# Substitutions in a minibinder against a Lactobacillus transposase

The target is a Lactobacillus transposase, possibly a single domain of it.

Target sequence: MPTRLKKDIINYFKRFPITVRNKVKTVTMDLNYYYDIMAKELFPNAQVILDRFHIVQMLNRSFNSCRIQEMKKHKKGSWEYNLLKYYWKLYLKPFDDLEKVKPCYQSRLKDTLTQEQIVADGLSLNNELENTYNLMQDISKALKDRDTKKLRSLI

Starting minibinder: NKAKEEYLEVLDEFLEIAKEQGLTENDPFYKRIMELRAEFAKSKSVTEQIKIVIAGLLEMEEFLLSQ

Predicted structure:
């Protein structure tokens, strides 16, 4: 954000008394931390929230890169290739949102599997892929839950 | 490879914010981000890279809250 526009925003909110601004408990900002510094000045009691959506998208791109790298080791049309190519969206879903009970026929795999089974089978192909998945799931959940202690424990 | 570049850009953005706040390599936060950047350059796995970037985010959040 340009410095001139930032100053205009600061000046606008400074028209309100500090007693009103102190009641604001939450300000959400993206990874551009200019707003984070401005928000603390204007709303001293507010907790500044980093844009977790941007961070989760970065994690998803990292996992997809690993998935595609593993996929390319396998012959096109193979069970392993199809498991990684055509089911990529399942790996990006929160683990708790995967269907775990009711299997469905998967023509690409010629097998009847739940979503959880599909993901587990794909991750079994490579230890680094599985480790990346588990870390991504734990970090994404900790970010959603705002669990800073959990985040620190994962690194 | 694009994901790796994206993570490095996050760490570099933290350094730019530190510079705008008047920090130098003598300041603890600036030193810590530089250390994480060096660790990132040596990293060999995606899990290491993710952990380093999350460590950087936690340091940045702590720095901002201390201001």
């Amino acid at each position: 954000m340009p410095t001139r526009l930032k100053k205009d925003i600061i000046n606008y909110f400074k028209r309100f008394p500090i007693t009103v601004r102190n009641k604001v408990k939450t300000v959400t900002m993206d990874l551009n931390y200019y707003y984070d510094i401005m928000a603390k000045e204007l709303f001293p009691n507010a907790q500044v929230i980093l844009d977790r959506f941007h961070i989760v998208q970065m994690l998803n791109r990292s996992f997809n890169s690993c998935r595609i790298q593993e996929m390319k080791k396998h012959k096109k049309g193979s069970w392993e290739y199809n498991l990684l190519k055509y089911y990529w969206k399942l790996y990006l879903k929160p683990f708790d949102d995967l269907e775990k009970v009711k299997p469905c026929y998967q023509s690409r795999l010629k097998d009847t599997l739940t979503q959880e089974q599909i993901v587990a089978d794909g991750l079994s192909l490579n230890n680094e892929l599985e480790n990346t998945y588990n870390l991504m799931q734990d970090i994404s959940k900790a970010l959603k839950d705002r669990d800073t202690k959990k985040l620190r424990s994962l690194i | 490879n694009k994901a790796k570049e994206e993570y490095l850009e996050v760490l570099d953005e933290f350094l730019e914010i530190a510079k705008e706040q008047g920090l130098t390599e003598n300041d603890p936060f600036y030193k810590r981000i530089m250390e994480l950047r060096a660790e990132f350059a040596k990293s060999k796995s995606v899990t290491e890279q993710i952990k380093i970037v999350i460590a950087g985010l936690l340091e940045m959040e702590e720095f901002l809250l201390s201001q």

All structures and outcomes here are model predictions, and none has been checked by experiment.

## Round 1: I50L, K51R, L64K, L65Q

This variant shows much poorer predicted binding than the starting design. In binder helix 3, Leu50 keeps its neighbours and adds target Ser62, but Arg51 loses target Ile155. Lys64 gives up leucine's contacts with target Tyr33, Asp36 and Ile37, and the binder shifts position. Lost hydrophobic contact is a plausible cause, and the start remains the working design.

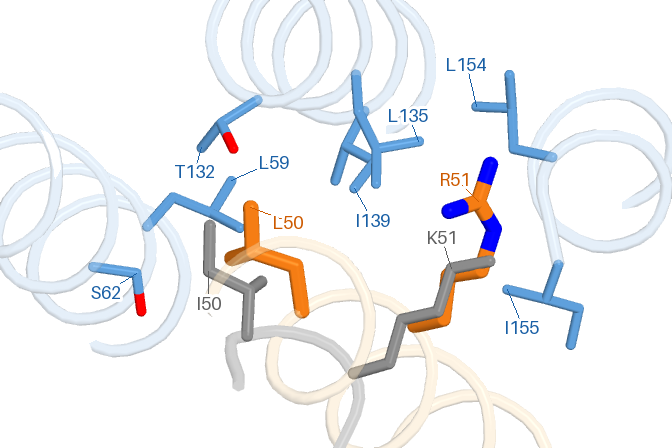
I50L and K51R near target Leu59, Leu135 and Ile155, with old side chains gray, new ones orange and target residues blue. In every panel, a dashed line is a polar contact in that particular model; only those that persist from model to model count as bonds in the text.

## Round 2: A3L, K51E

The pair is likely a setback and is dropped. In binder helix 1, Leu3 lies against target Arg61, whereas alanine met Ser62. Glu51 still touches target Leu135 and Ile155 despite the reversed charge. The cost may lie elsewhere, as binder Tyr7, Gln21 and Leu57 each lose packing.

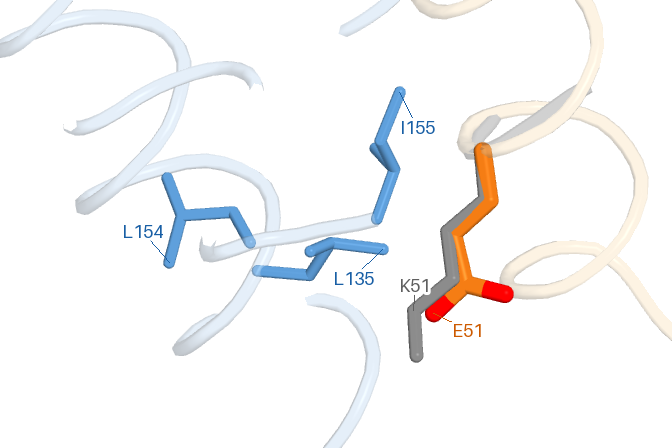
K51E beside target Leu135, Leu154 and Ile155.

## Round 3: Q21Y, L57F

According to the prediction, this variant binds the target better than the working design, and both substitutions carry forward. Binder Tyr21 keeps target Ile37 and adds Asp36. In helix 3, Phe57 extends leucine's contact with target Ile55 to Leu31 and Met58. The larger aromatic side chains probably bury more surface, though their shares cannot be separated.

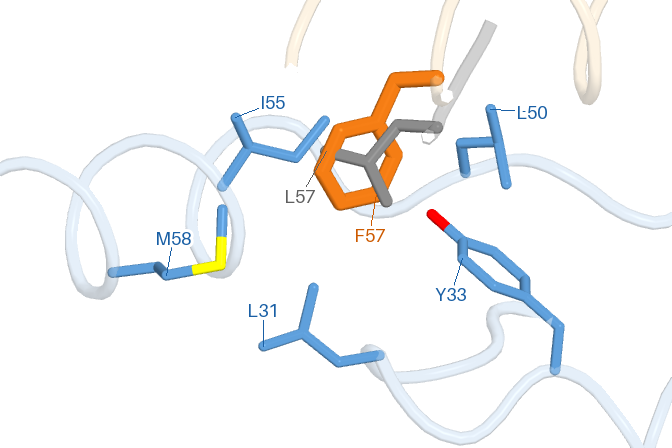
L57F among target Leu31, Ile55 and Met58.

## Round 4: Y7F, F14Y

These substitutions are predicted to be roughly binding-neutral and are not kept. Binder Phe7 stays against target Met58 and Ser62 but lacks the hydroxyl that hydrogen-bonded to Ser62. Binder Tyr14 gains target Leu31, while Phe57 trades target Leu31 and Met58 for Leu143. The gains and losses may cancel.

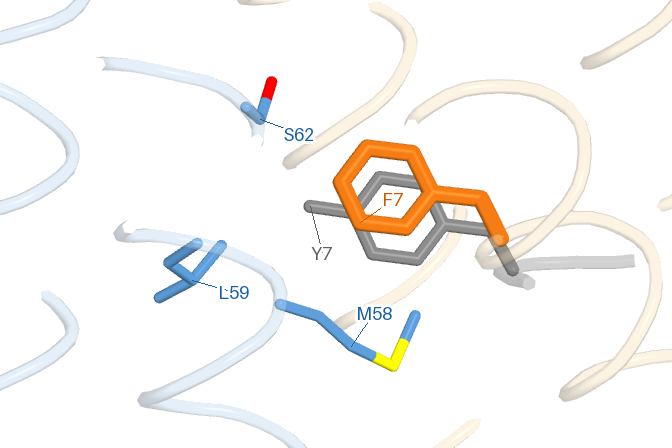
Y7F beside target Met58, Leu59 and Ser62.

## Round 5: Y21W, I54R, L58H, L65R

This variant is expected to bind far less avidly than the working design and is discarded. The model cannot place it reliably, so its contacts are unknown. Binder Ile54 had rested against target Ile139 and Ile155, and Leu58 against Leu151 and Arg152. Charged or polar replacements probably suit this largely hydrophobic patch badly.

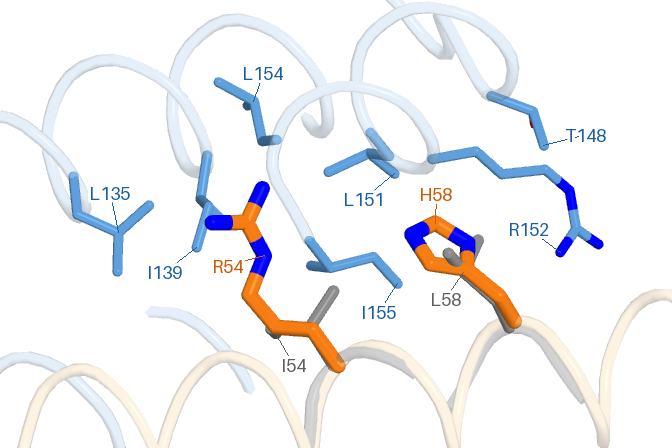
I54R and L58H, laid onto the earlier design's pose, near target Ile139, Leu151, Arg152 and Ile155.

## Round 6: A3Q, F14H

When you put these into the binder, predicted affinity roughly holds, and the working design stands. Gln3 keeps target Ser62 and reaches far enough to hydrogen-bond with Ser65, while binder Tyr7 loses its packing against Ser62. Neither side chain at binder position 14 engages the target consistently. The added hydrogen bond brings no evident net benefit.

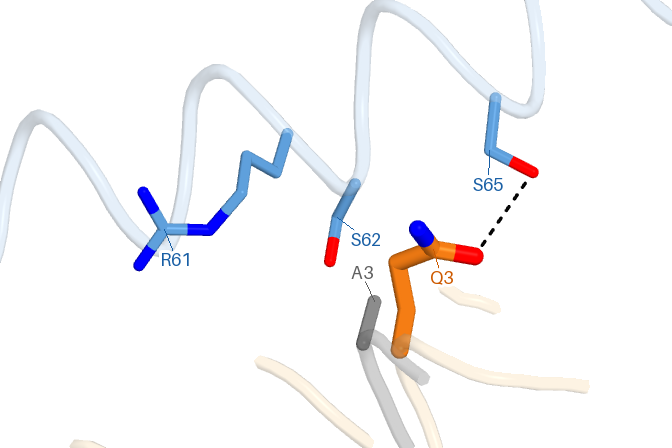
A3Q near target Arg61, Ser62 and Ser65.

## Round 7: E6Y, V10I

This variant shows much poorer predicted binding and is set aside. Binder Tyr6 touches target Met58 and Arg61 but cannot form glutamate's salt bridge with Arg61. Binder Ile10 leaves target Met58 and only grazes Leu31, and Phe57 also loses Met58. New helix 3 contacts apparently fail to make up for the missing charge pair and disturbed packing.

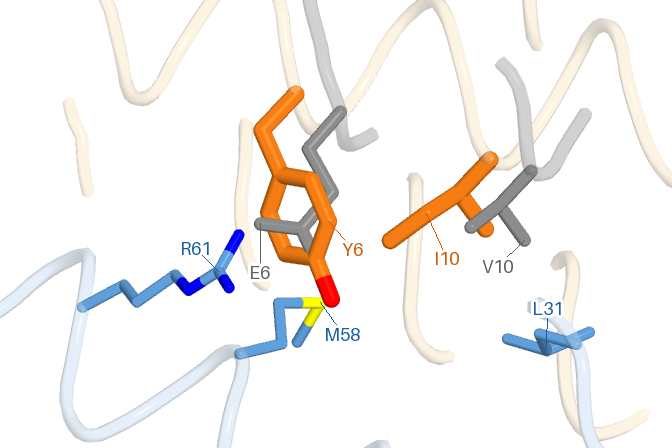
E6Y and V10I near target Leu31, Met58 and Arg61.

## Round 8: A3L, Y7M, V46H, L58T

This set is likely a setback and is not adopted. Binder Leu3 adds target Arg61, and His46 adds packing against target Glu128. However, binder Met7 loses target Ser62, hydrogen bond included, and the shorter, polar Thr58 hardly reaches target Leu151 and Arg152. Thinner packing at these two sites may outweigh the additions.

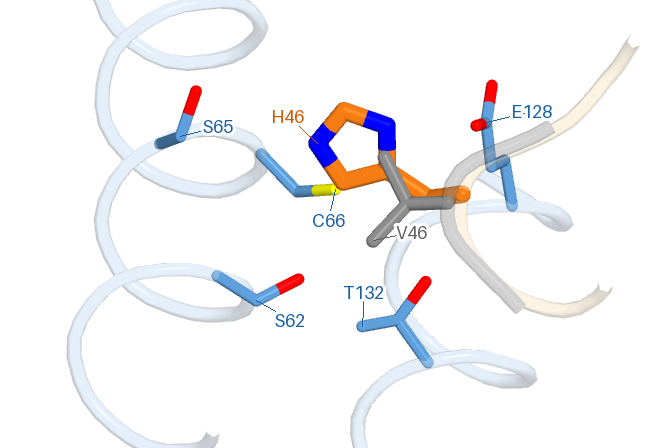
V46H near target Cys66 and Glu128.

## Round 9: A3P, Y7F, T47V, I50M

According to the prediction, this variant binds better than the working design, which it replaces. Binder Pro3 adds target Arg61, and Phe7 gives up its hydrogen bond to target Ser62 while gaining Leu59. Val47 keeps threonine's contacts with target Asn131, Thr132 and Leu135, with a methyl in place of the hydroxyl. Flexible Met50 retains target Leu59 and Leu135 and adds Thr132.

A closer nonpolar fit between the target's helices probably helps. No single substitution can take the credit, and Y7F also appeared in the neutral round 4 pair.

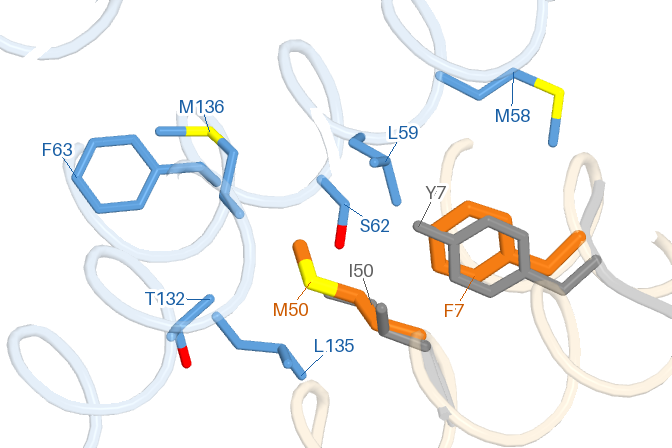
I50M and Y7F near target Met58, Leu59, Ser62, Thr132 and Leu135.

## Round 10: V47Y, K51W, I54F, L65T

These substitutions are a large predicted loss for binding and are dropped. Binder Tyr47 loses target Thr132, while Trp51 keeps lysine's partners. Phe54 trades target Ile155 for Leu143 and Leu151, and binder Leu58 loses Leu151. Thr65 only skims target Gln47. Three bulky rings on one helix face may crowd the fit, although the contacts do not explain so large a drop.

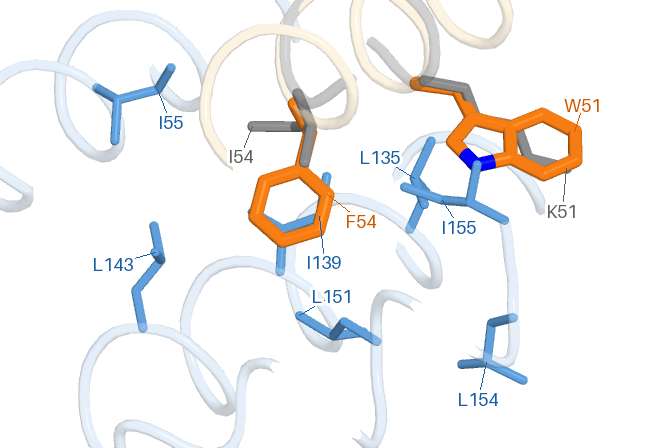
I54F and K51W among target Leu135, Ile139, Leu143, Leu151 and Ile155.

## Round 11: V10M, S45H, L58Y, E61W

This variant is predicted to bind far less avidly, so the working design stays. Binder Trp61 removes the salt bridge to target Arg52, and Tyr58 trades target Leu151 for Ile155. Met10 adds target Ile55, while His45, in a binder loop, remains peripheral. The binder moves and sheds several helix 1 contacts, perhaps because of the added bulk and lost charge pair.

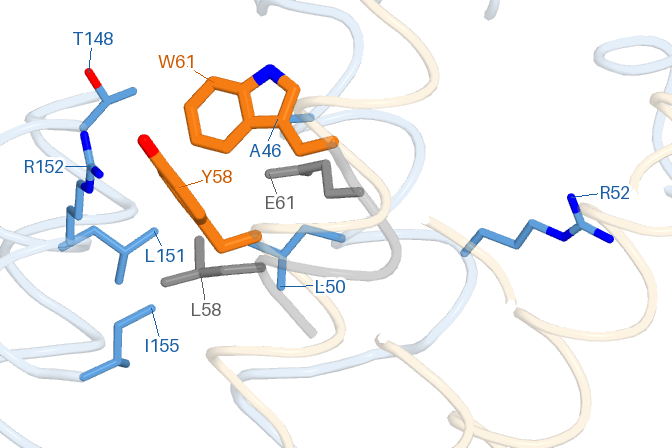
L58Y and E61W near target Arg52, Leu151, Arg152 and Ile155.

## Round 12: V10T, K44D

With these in the binder, predicted affinity roughly holds, and neither is kept. Thr10, similar in shape to valine, preserves the contact with target Met58. Binder loop position 44 has no lasting target contact with either charge. A new salt bridge from binder Glu20 to target Lys6 yields no clear advantage.

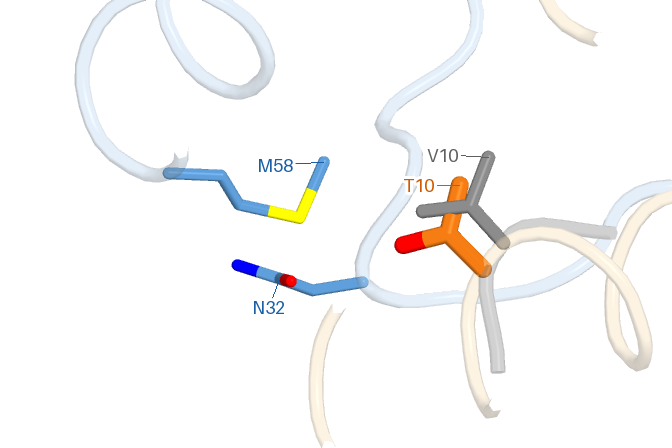
V10T near target Asn32 and Met58.

## Round 13: V10F, E20H, F57Y, E61D

This variant shows essentially unchanged predicted binding and is not carried forward. Binder Phe10 spreads from target Met58 to Leu31, His54 and Ile55, and Tyr57 keeps target Leu50 and Leu143 while swapping Arg52 for Ile55. Binder His20 loses target Tyr35 and Ile37, and the shorter Asp61 loses the salt bridge to target Arg52. Broader aromatic packing may offset those losses.

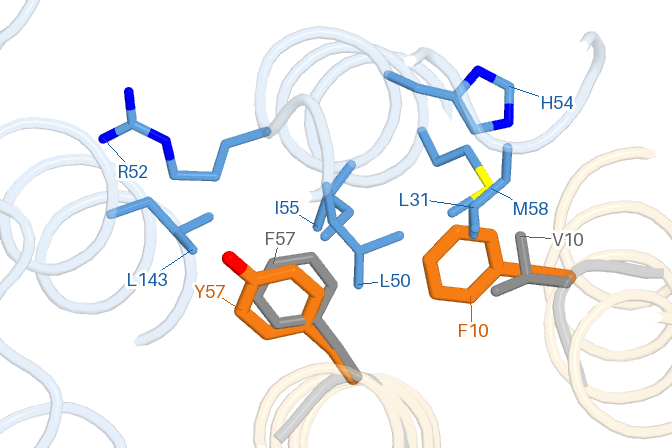
F57Y and V10F near target Leu31, Leu50, Ile55, Met58 and Leu143.

## Round 14: V46L, V53I, F57Q, L58I

This set is likely a setback and is dropped. Binder Leu46 adds target Ser62, Ile53 settles against target Ile55, and Ile58 keeps leucine's partners. Gln57 keeps target Leu50 but trades Arg52 and Leu143 for Ile55. Replacing a ring with a polar amide in these mostly nonpolar surroundings is a plausible cost.

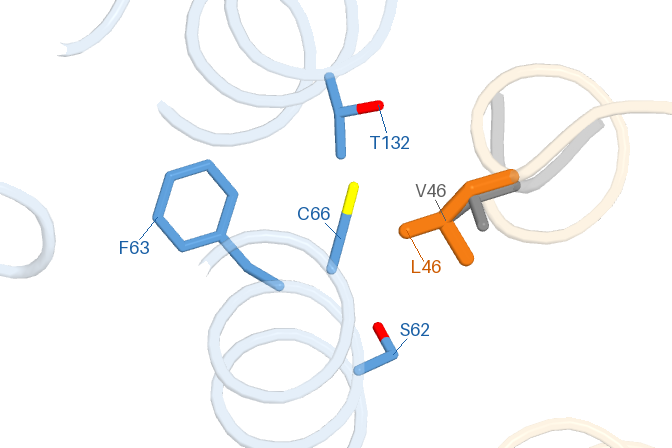
V46L near target Ser62, Cys66 and Thr132.

## Round 15: F14W, E35S, V46P, M60V

According to the prediction, this variant binds much like the working design, which is retained. Binder Trp14 keeps target Leu31 and Leu50, and Val60 also keeps Leu50. Pro46 holds target Cys66 while exchanging Thr132 for Glu128. Position 35, in binder helix 2, stays out of the interface. Largely preserved contacts fit the flat result.

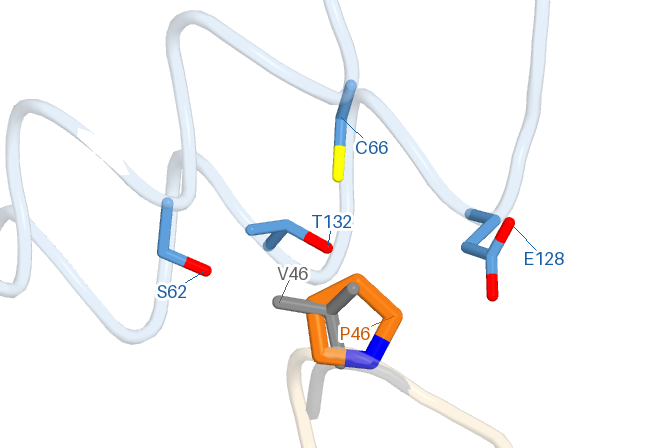
V46P near target Cys66, Glu128 and Thr132.

## Round 16: F14M, K51R, F57R, L64S

These substitutions are a large predicted loss for binding and are discarded. No dependable bound arrangement emerges. Binder Phe14, Phe57 and Leu64 had all gathered around target Leu50, so changing them together probably dismantles a hydrophobic cluster. Arg57 would also bring a positive charge close to target Arg52.

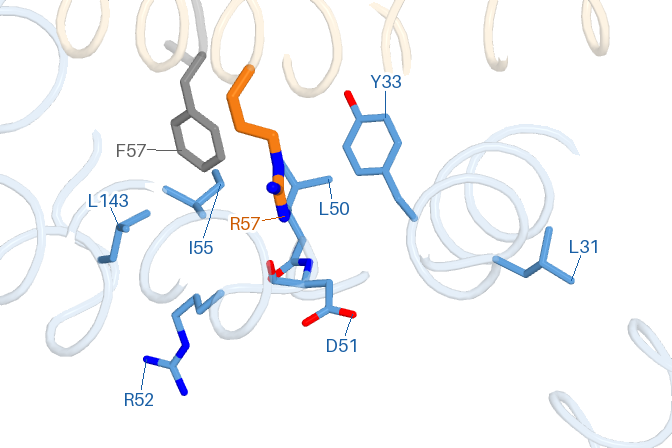
F57R near target Leu50, Arg52 and Leu143.

## Round 17: F14W, V46P

This variant is predicted to bind less avidly than the working design and is not kept. Binder Trp14 and Pro46 retain the old contacts, and Pro46 adds target Glu128. Elsewhere, binder Phe7 loses target Leu59 and Ser62, and Val10 loses Met58, suggesting a looser helix 1. The same pair was neutral alongside E35S and M60V, a difference the contacts do not readily explain.

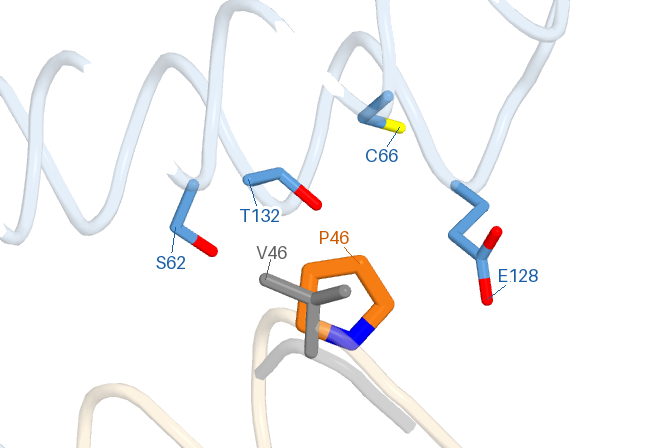
V46P beside target Ser62, Cys66, Glu128 and Thr132.

## The resulting design

The best design is the round 9 variant, which carries A3P, Y7F, Q21Y, T47V, I50M and L57F. It is predicted to bind far better than the start, with a confidently modelled interface.

Final sequence: NKPKEEFLEVLDEFLEIAKEYGLTENDPFYKRIMELRAEFAKSKSVVEQMKIVIAGFLEMEEFLLSQ

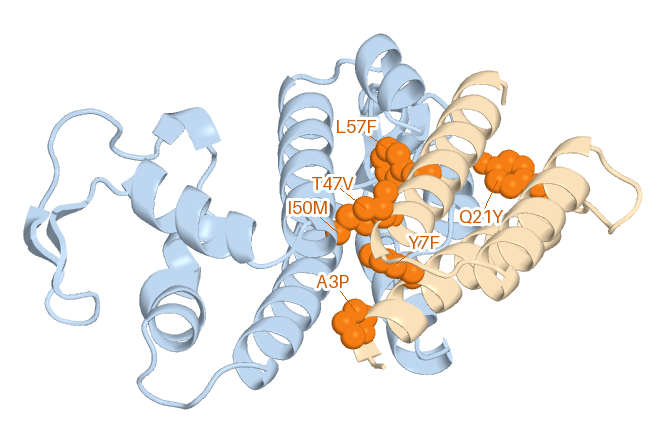
The whole final complex, with the target pale blue, the binder pale orange and side chains that differ from the start as orange spheres.

## What the predictions favor against this target

Every round changes several residues, so these preferences are inferences. The predictions favor a largely hydrophobic face on binder helix 3. Val47 and Met50 sit against target Thr132 and Leu135, Ile54 against Ile139 and Ile155, and Leu58 against Leu151 and Arg152. Position 57, near target Leu50 and Leu143, appears to suit an aromatic ring, with phenylalanine in the best design and tyrosine tolerated.

On binder helix 1, they favor Phe7 against target Met58, Leu59 and Ser62, Pro3 by Arg61 and Ser62, and Tyr21 by Asp36. Position 10 should keep contact with target Met58, as valine, threonine and phenylalanine do, though that alone guarantees nothing. Acidic binder residues complement the target's arginines: Glu6 pairs with Arg61, Glu61 with Arg52 and Glu62 with Arg152. The Glu61 bridge can be lost without net cost in at least one combination.

The predictions argue against crowding binder positions 47, 51 and 54 with aromatics, placing glutamine or arginine at 57, and making 54, 58 or 64 polar. Every variant that replaces binder Glu6, Lys51, Ile54, Leu58, Leu64 or Leu65 fares worse, so these are the residues to preserve first.